Mutating a nanobody against centrin-2

The target is centrin-2 from Echinostomatoidea: MRIDDLTENDIKQIRKSFKLFEESNDGYINTSNLGNALRWLKLIPSEAEIGALREALDPNNTGRLTWDRFLVAAAEIWFATPQQLNSHLWHAFIVFDPDLKGVIPADVMKEILLTYGTEPIPEKEADKLIKKFLNPYHQVEYSFMINMLTR

The starting nanobody (VHH) is: QVQLVESGGGSVQAGGSLRLSCAASGKTSSIDLVGWFRQAPGKEREGVAALNTFDRSTYYADSVKGRFTVSLDNAKNTVYLQMNSLKPEDTALYYCAAWVLGEFGPPGTGGFSYWGQGTQVTVSA

The site is mostly helical. CDR1 and CDR2 meet the target from Gln83 to Ile94, while CDR3 covers target Trp90 and the stretch from Glu141 to Asn147. The framework lies against a loop around target Asp99. Residues are numbered sequentially along each chain, without an antibody scheme.

All structures and changes in binding here come from computation, not experiment. Each variant is built on and compared with the template, meaning the best design so far, and all mutations are in the nanobody.

1. N52D with G111T ranks lower than the starting design. Binder Asn52 hydrogen-bonds to target Ser87, and Gly111 just grazes target Glu141, Ser143 and Phe144. Aspartate lacks asparagine's hydrogen-bond donor, and threonine may crowd the loop, but the variant cannot be placed reliably enough to check either idea.

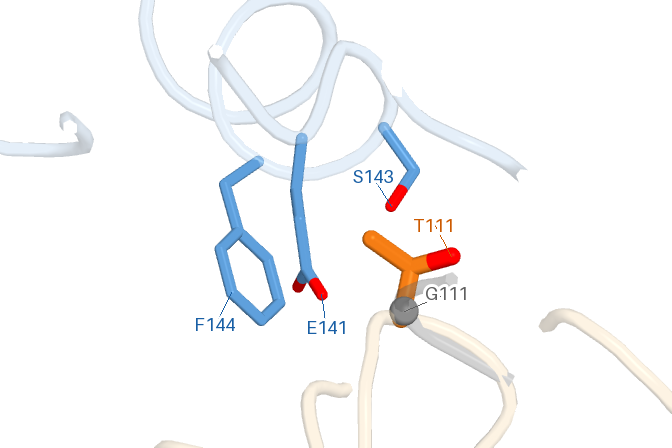
G111T overlaid on the template's pose near target Glu141, Ser143 and Phe144, with the old residue gray, the new one orange and target residues blue. In every panel, a dashed line is a polar contact in that particular model; a bond that most other predictions lack is treated as absent in the text.

2. F54L, Y59R and G110K bring a large predicted loss, with no dependable bound structure. In the template, Phe54 rests on target Gln84, Tyr59 hydrogen-bonds to target His91 and touches Ile94, and the Gly110 backbone bonds to target Ser143. Losing the aromatic rings could hurt, as could a long side chain where the backbone approaches the target.

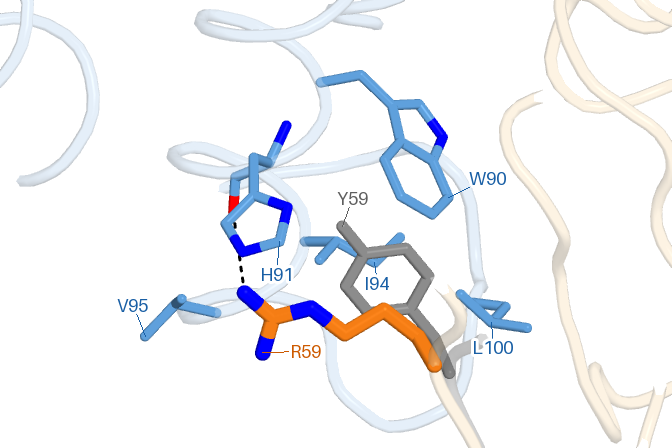
Y59R beside target Trp90, His91, Ile94 and Leu100.

3. F54T, W99L and G108Y come out far behind in the prediction. Besides changing the contact with target Gln84, they remove the indole lying against target Trp90, Ser143 and Ile146, and enlarge a glycine whose backbone bonds to target Glu141. Leucine probably cannot cover the same surface, though the new binding geometry is uncertain.

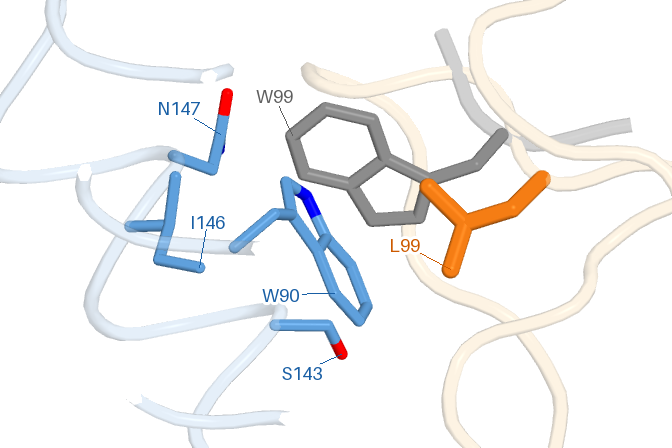
W99L among target Trp90, Ser143, Ile146 and Asn147.

4. With L33M and F104Y the modelled interface improves, and this becomes the template. Both positions keep their partners: target Trp90 for Met33, and target Phe144 and Asn147 for Tyr104. Elsewhere, the framework gains contact with target Pro98 and Leu100, and binder Leu101 trades target Asn86 for Thr150. The nanobody may settle a little differently, but neither mutation can be credited alone.

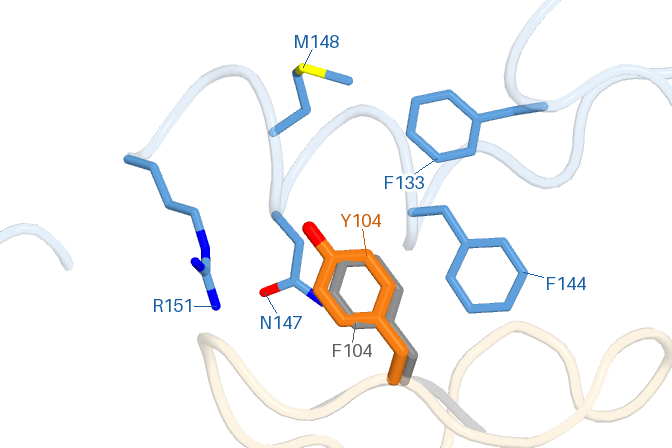
F104Y near target Phe133, Phe144 and Asn147.

5. P106G and P107Y leave the ranking about level and are not kept. The prolines only brush target Phe144 and Glu141, respectively. Gly106 makes no lasting contact, while Tyr107 lies against target Asn135 and Glu141. Changes elsewhere are mixed: binder Gly47 gains a backbone bond to target Asp99, but binder Ala61 loses its hold on that loop.

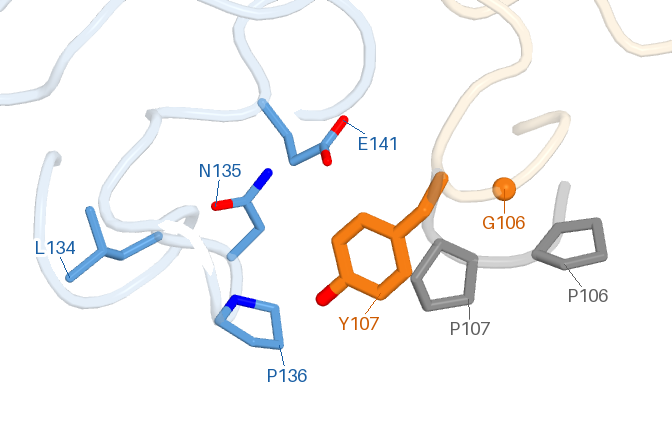
P107Y and P106G by target Leu134, Asn135, Pro136 and Glu141.

6. D32Y, P107S and G111L are predicted to destabilize the complex severely. In the current template, Asp32 hydrogen-bonds to target Asn86, Pro107 skims target Glu141, and the Gly111 backbone bonds to target Ser143. No trustworthy pose emerges, so crowding by the larger residues at 32 and 111 is only a plausible cause.

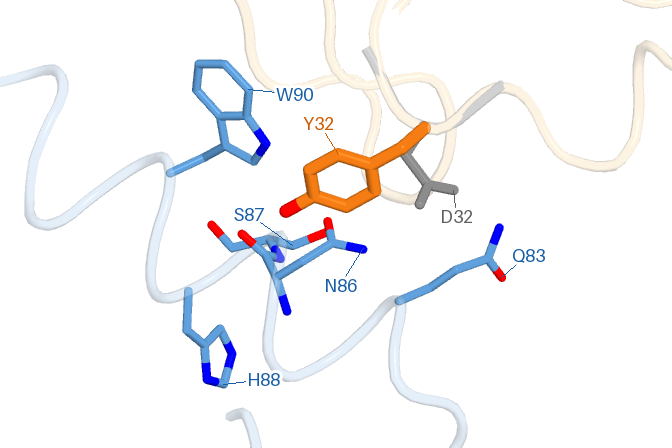
D32Y superimposed on the template's pose, with target Gln83, Asn86, Ser87 and Trp90.

7. P107R ranks higher and is carried forward. Where proline hardly reaches target Glu141, arginine forms a salt bridge with it, lies along target Phe144, and hydrogen-bonds to the backbone of target Phe133 and Leu134. As the only mutation, it earns the credit. Its long, positively charged side chain seems well matched to a carboxylate with backbone carbonyls nearby.

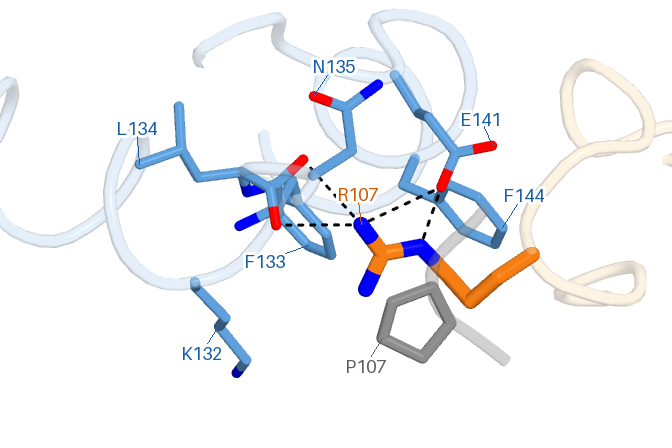
P107R with target Phe133, Leu134, Glu141 and Phe144.

8. L101Q makes no appreciable difference to the prediction, so the template keeps leucine. Leu101 sits against target Asn147 and Thr150. Glutamine hydrogen-bonds to both backbones and to the Thr150 side chain. These bonds may only repay the cost of taking the polar groups out of water.

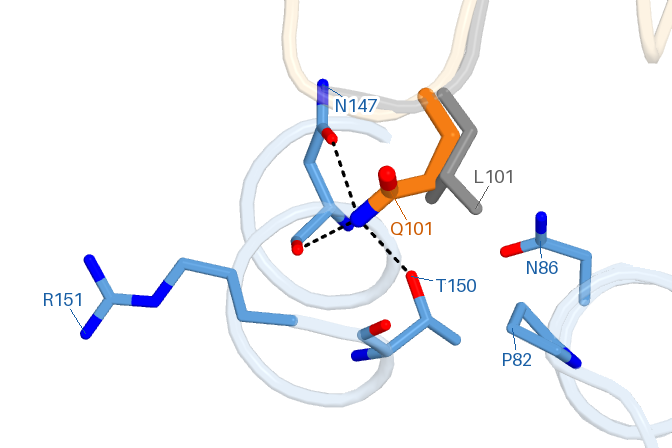
L101Q near target Asn86, Asn147 and Thr150.

9. Under W99E and R107H, the modelled interface deteriorates. Binder Trp99 spans target Asn86, Trp90, Ser143, Ile146 and Asn147, whereas glutamate makes only glancing contact there. His107 hydrogen-bonds to target Glu141 but lacks arginine's salt bridge and its bonds to the target backbone. Both losses probably contribute.

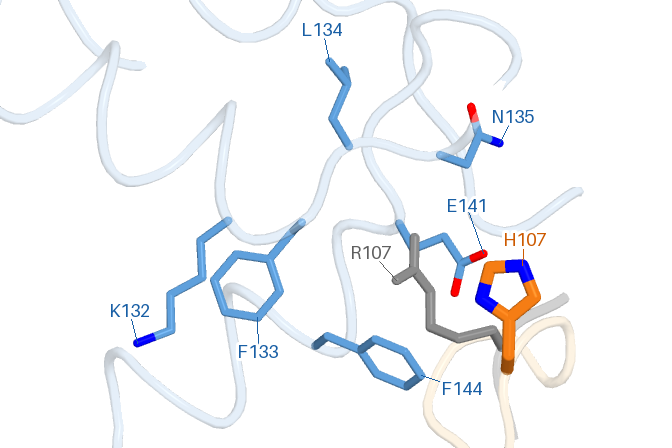
R107H facing target Phe133, Leu134, Glu141 and Phe144.

10. L101S ranks about even with the template and is not adopted. Serine gives up most of leucine's contact with target Asn147 and Thr150. Together with variant 8, this suggests that a hydrophobic side chain here adds little, even though it touches the target.

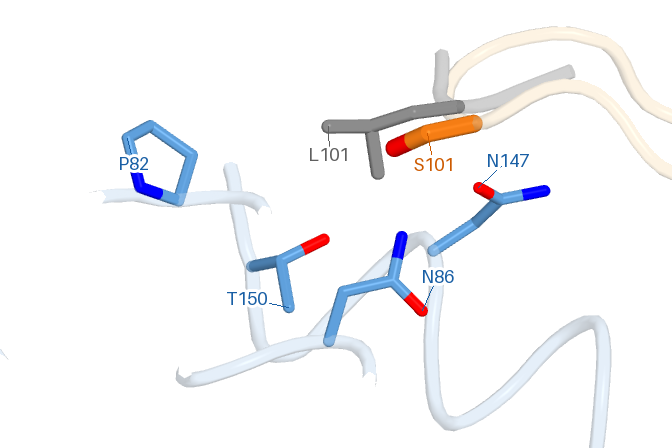
L101S alongside target Pro82, Asn86, Asn147 and Thr150.

11. Y59V is a predicted loss. Valine still touches target Ile94 and also reaches Leu100, but cannot make tyrosine's hydrogen bond to target His91. Binder Asp55 picks up a bond to that histidine, while binder Trp99 and Leu101 lose their packing against target Asn147. Tyrosine may therefore help seat the whole nanobody.

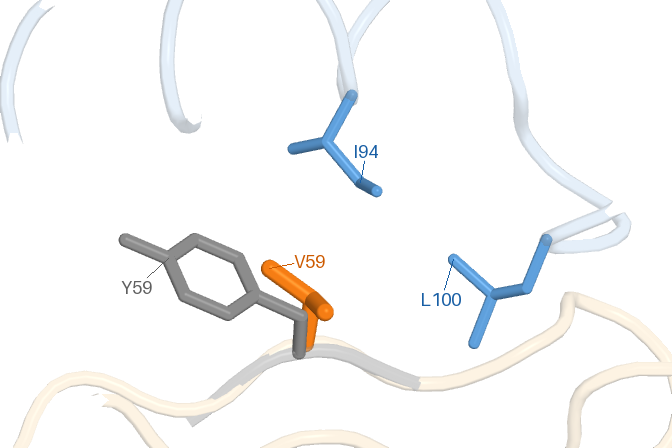
Y59V by target Ile94 and Leu100, with the template laid onto the variant's pose.

12. Y59W, W99T and Y104K together rank lower. Trp59 lies on target His91 and Ile94 without the hydrogen bond. Thr99 retains only target Trp90 from the broad patch that tryptophan covers, and Lys104 keeps target Phe144 but loses Phe133 and Asn147. Each position gives something up, so the blame cannot be assigned to one.

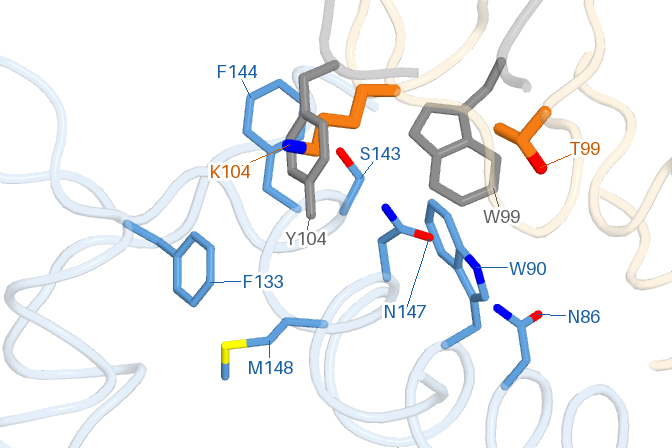
W99T and Y104K with target Trp90, Phe133, Phe144 and Asn147.

13. The prediction puts G110K with F112L far behind. The template's Gly110 bonds through its backbone to target Ser143, and its Phe112 leans on target Trp90. The variant has no well-defined placement. This is the second large drop involving G110K, which hints at limited room, but the lost aromatic contact could matter too.

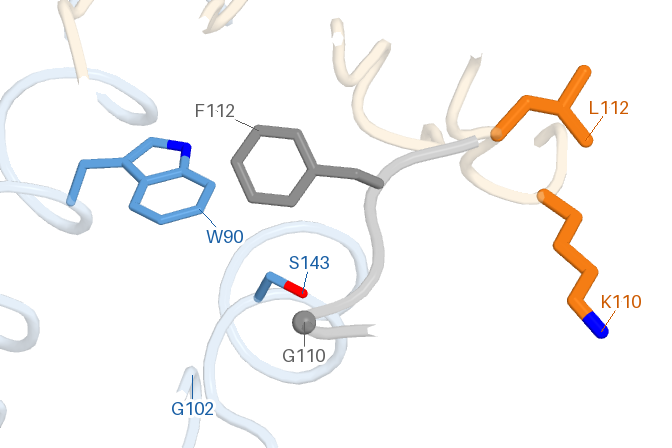
G110K and F112L mapped onto the template's pose near target Trp90 and Ser143.

14. L101Q, F112Y and S113A are predicted to stabilize the complex, and all three enter the template. Gln101 hydrogen-bonds to the backbones and side chains of target Asn147 and Thr150, Tyr112 keeps the ring contact with target Trp90, and position 113 makes no steady contact before or after. Binder Trp99 also gains a hydrogen bond to target Ser143. Since L101Q alone is neutral, the gain seems to need at least one of the other mutations.

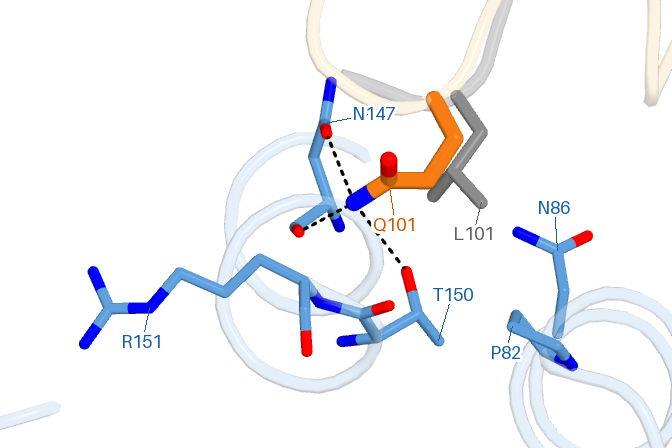
L101Q next to target Asn147, Thr150 and Arg151.

15. D55K plus Y112N ranks far lower. Binder Asp55 scarcely meets target Ser87, whereas Tyr112 rests against target Trp90. Removing the ring is the more obvious suspect, but with no credible model of the complex, the charge reversal at 55 cannot be excluded.

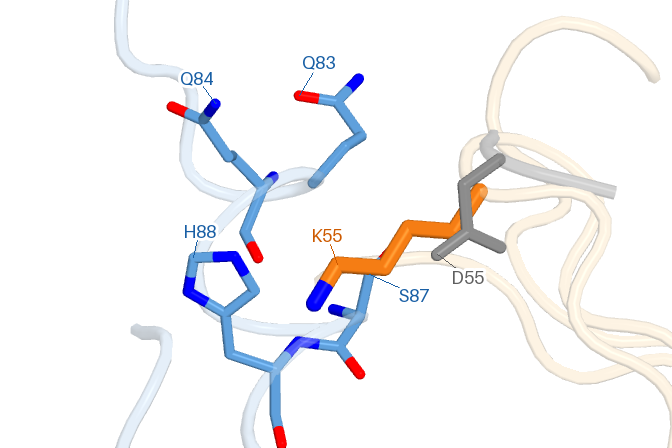
D55K set on the template's pose, with target Gln83, Gln84, Ser87 and His88.

16. A large predicted loss follows D55R, W99V and V100Y. Binder Asp55 and Val100 have only marginal contact, with target Ser87 and Asn147 respectively, while Trp99 supplies broad packing and a bond to target Ser143. The variant's pose is unresolved, but the drop agrees with every other variant that replaces this tryptophan.

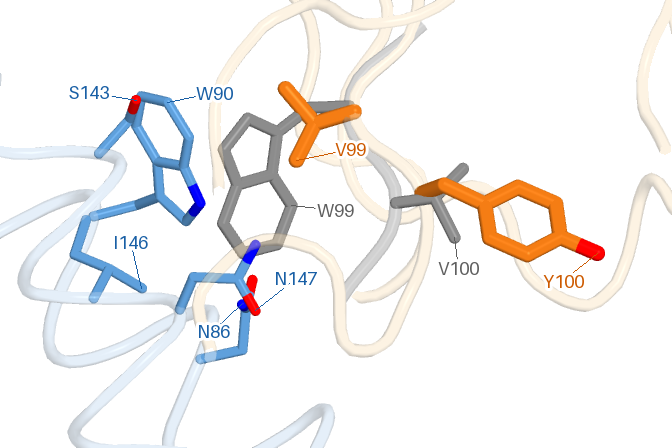
W99V and V100Y overlaid on the template's pose among target Trp90, Ser143, Ile146 and Asn147.

17. R56G is essentially neutral in the prediction, and the template stands. Neither arginine nor glycine holds a consistent target contact. Neighbouring binder residues pick up new ones, Phe54 with target Lys42 and Ser57 with target Asn9, while Asp55 comes close to the like-charged target Asp10, all without a clear net effect.

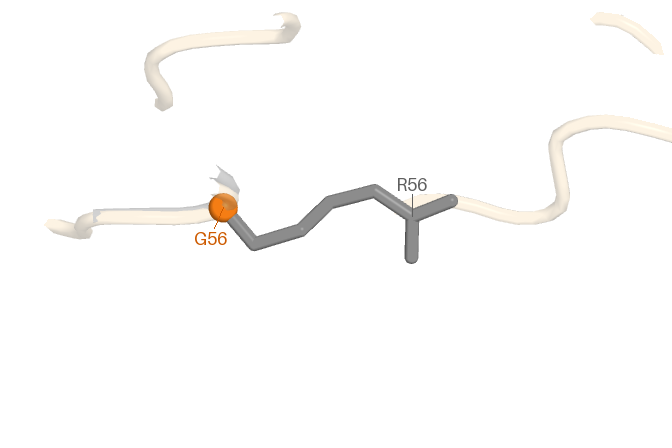
R56G with the template laid onto the variant's pose and no target residue near enough to draw.

The best design overall is variant 14, carrying L33M, L101Q, F104Y, P107R, F112Y and S113A. It ranks far higher than the start, and its interface is predicted with moderate confidence.

Its sequence is: QVQLVESGGGSVQAGGSLRLSCAASGKTSSIDMVGWFRQAPGKEREGVAALNTFDRSTYYADSVKGRFTVSLDNAKNTVYLQMNSLKPEDTALYYCAAWVQGEYGPRGTGGYAYWGQGTQVTVSA

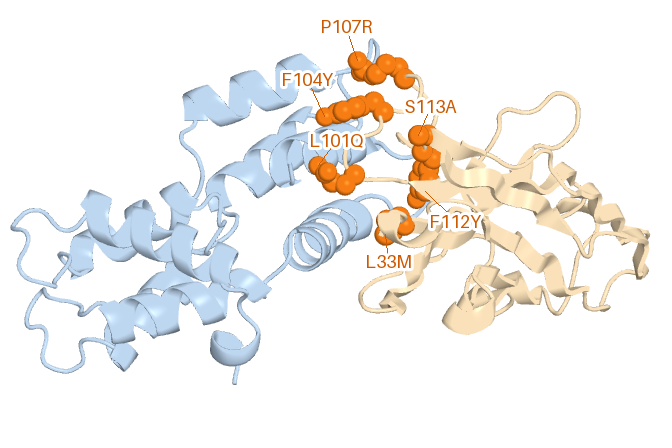
The final complex, with the target pale blue, the binder pale orange and side chains that differ from the start as orange spheres.

The predictions favor a binder that surrounds target Trp90 with large nonpolar and aromatic side chains: tryptophan at 99, an aromatic ring at 112 and methionine at 33. Tyrosine at 104 extends this coverage to target Phe144 and Asn147. These preferences all come from combined mutations. Single mutations give firmer support to arginine at 107, which pairs with target Glu141 and the nearby backbone, and tyrosine at 59, which bonds to target His91 while covering Ile94.

Binder positions 56 and 101 tolerate the changes tried. The glycines at 108, 110 and 111 look best left alone, since they bring the backbone close to target Glu141 and Ser143, and every variant enlarging one ranks lower, though always alongside other mutations. On this evidence, avoid adding bulk there, removing the rings at 59, 99 or 112, or giving up the salt bridge at 107.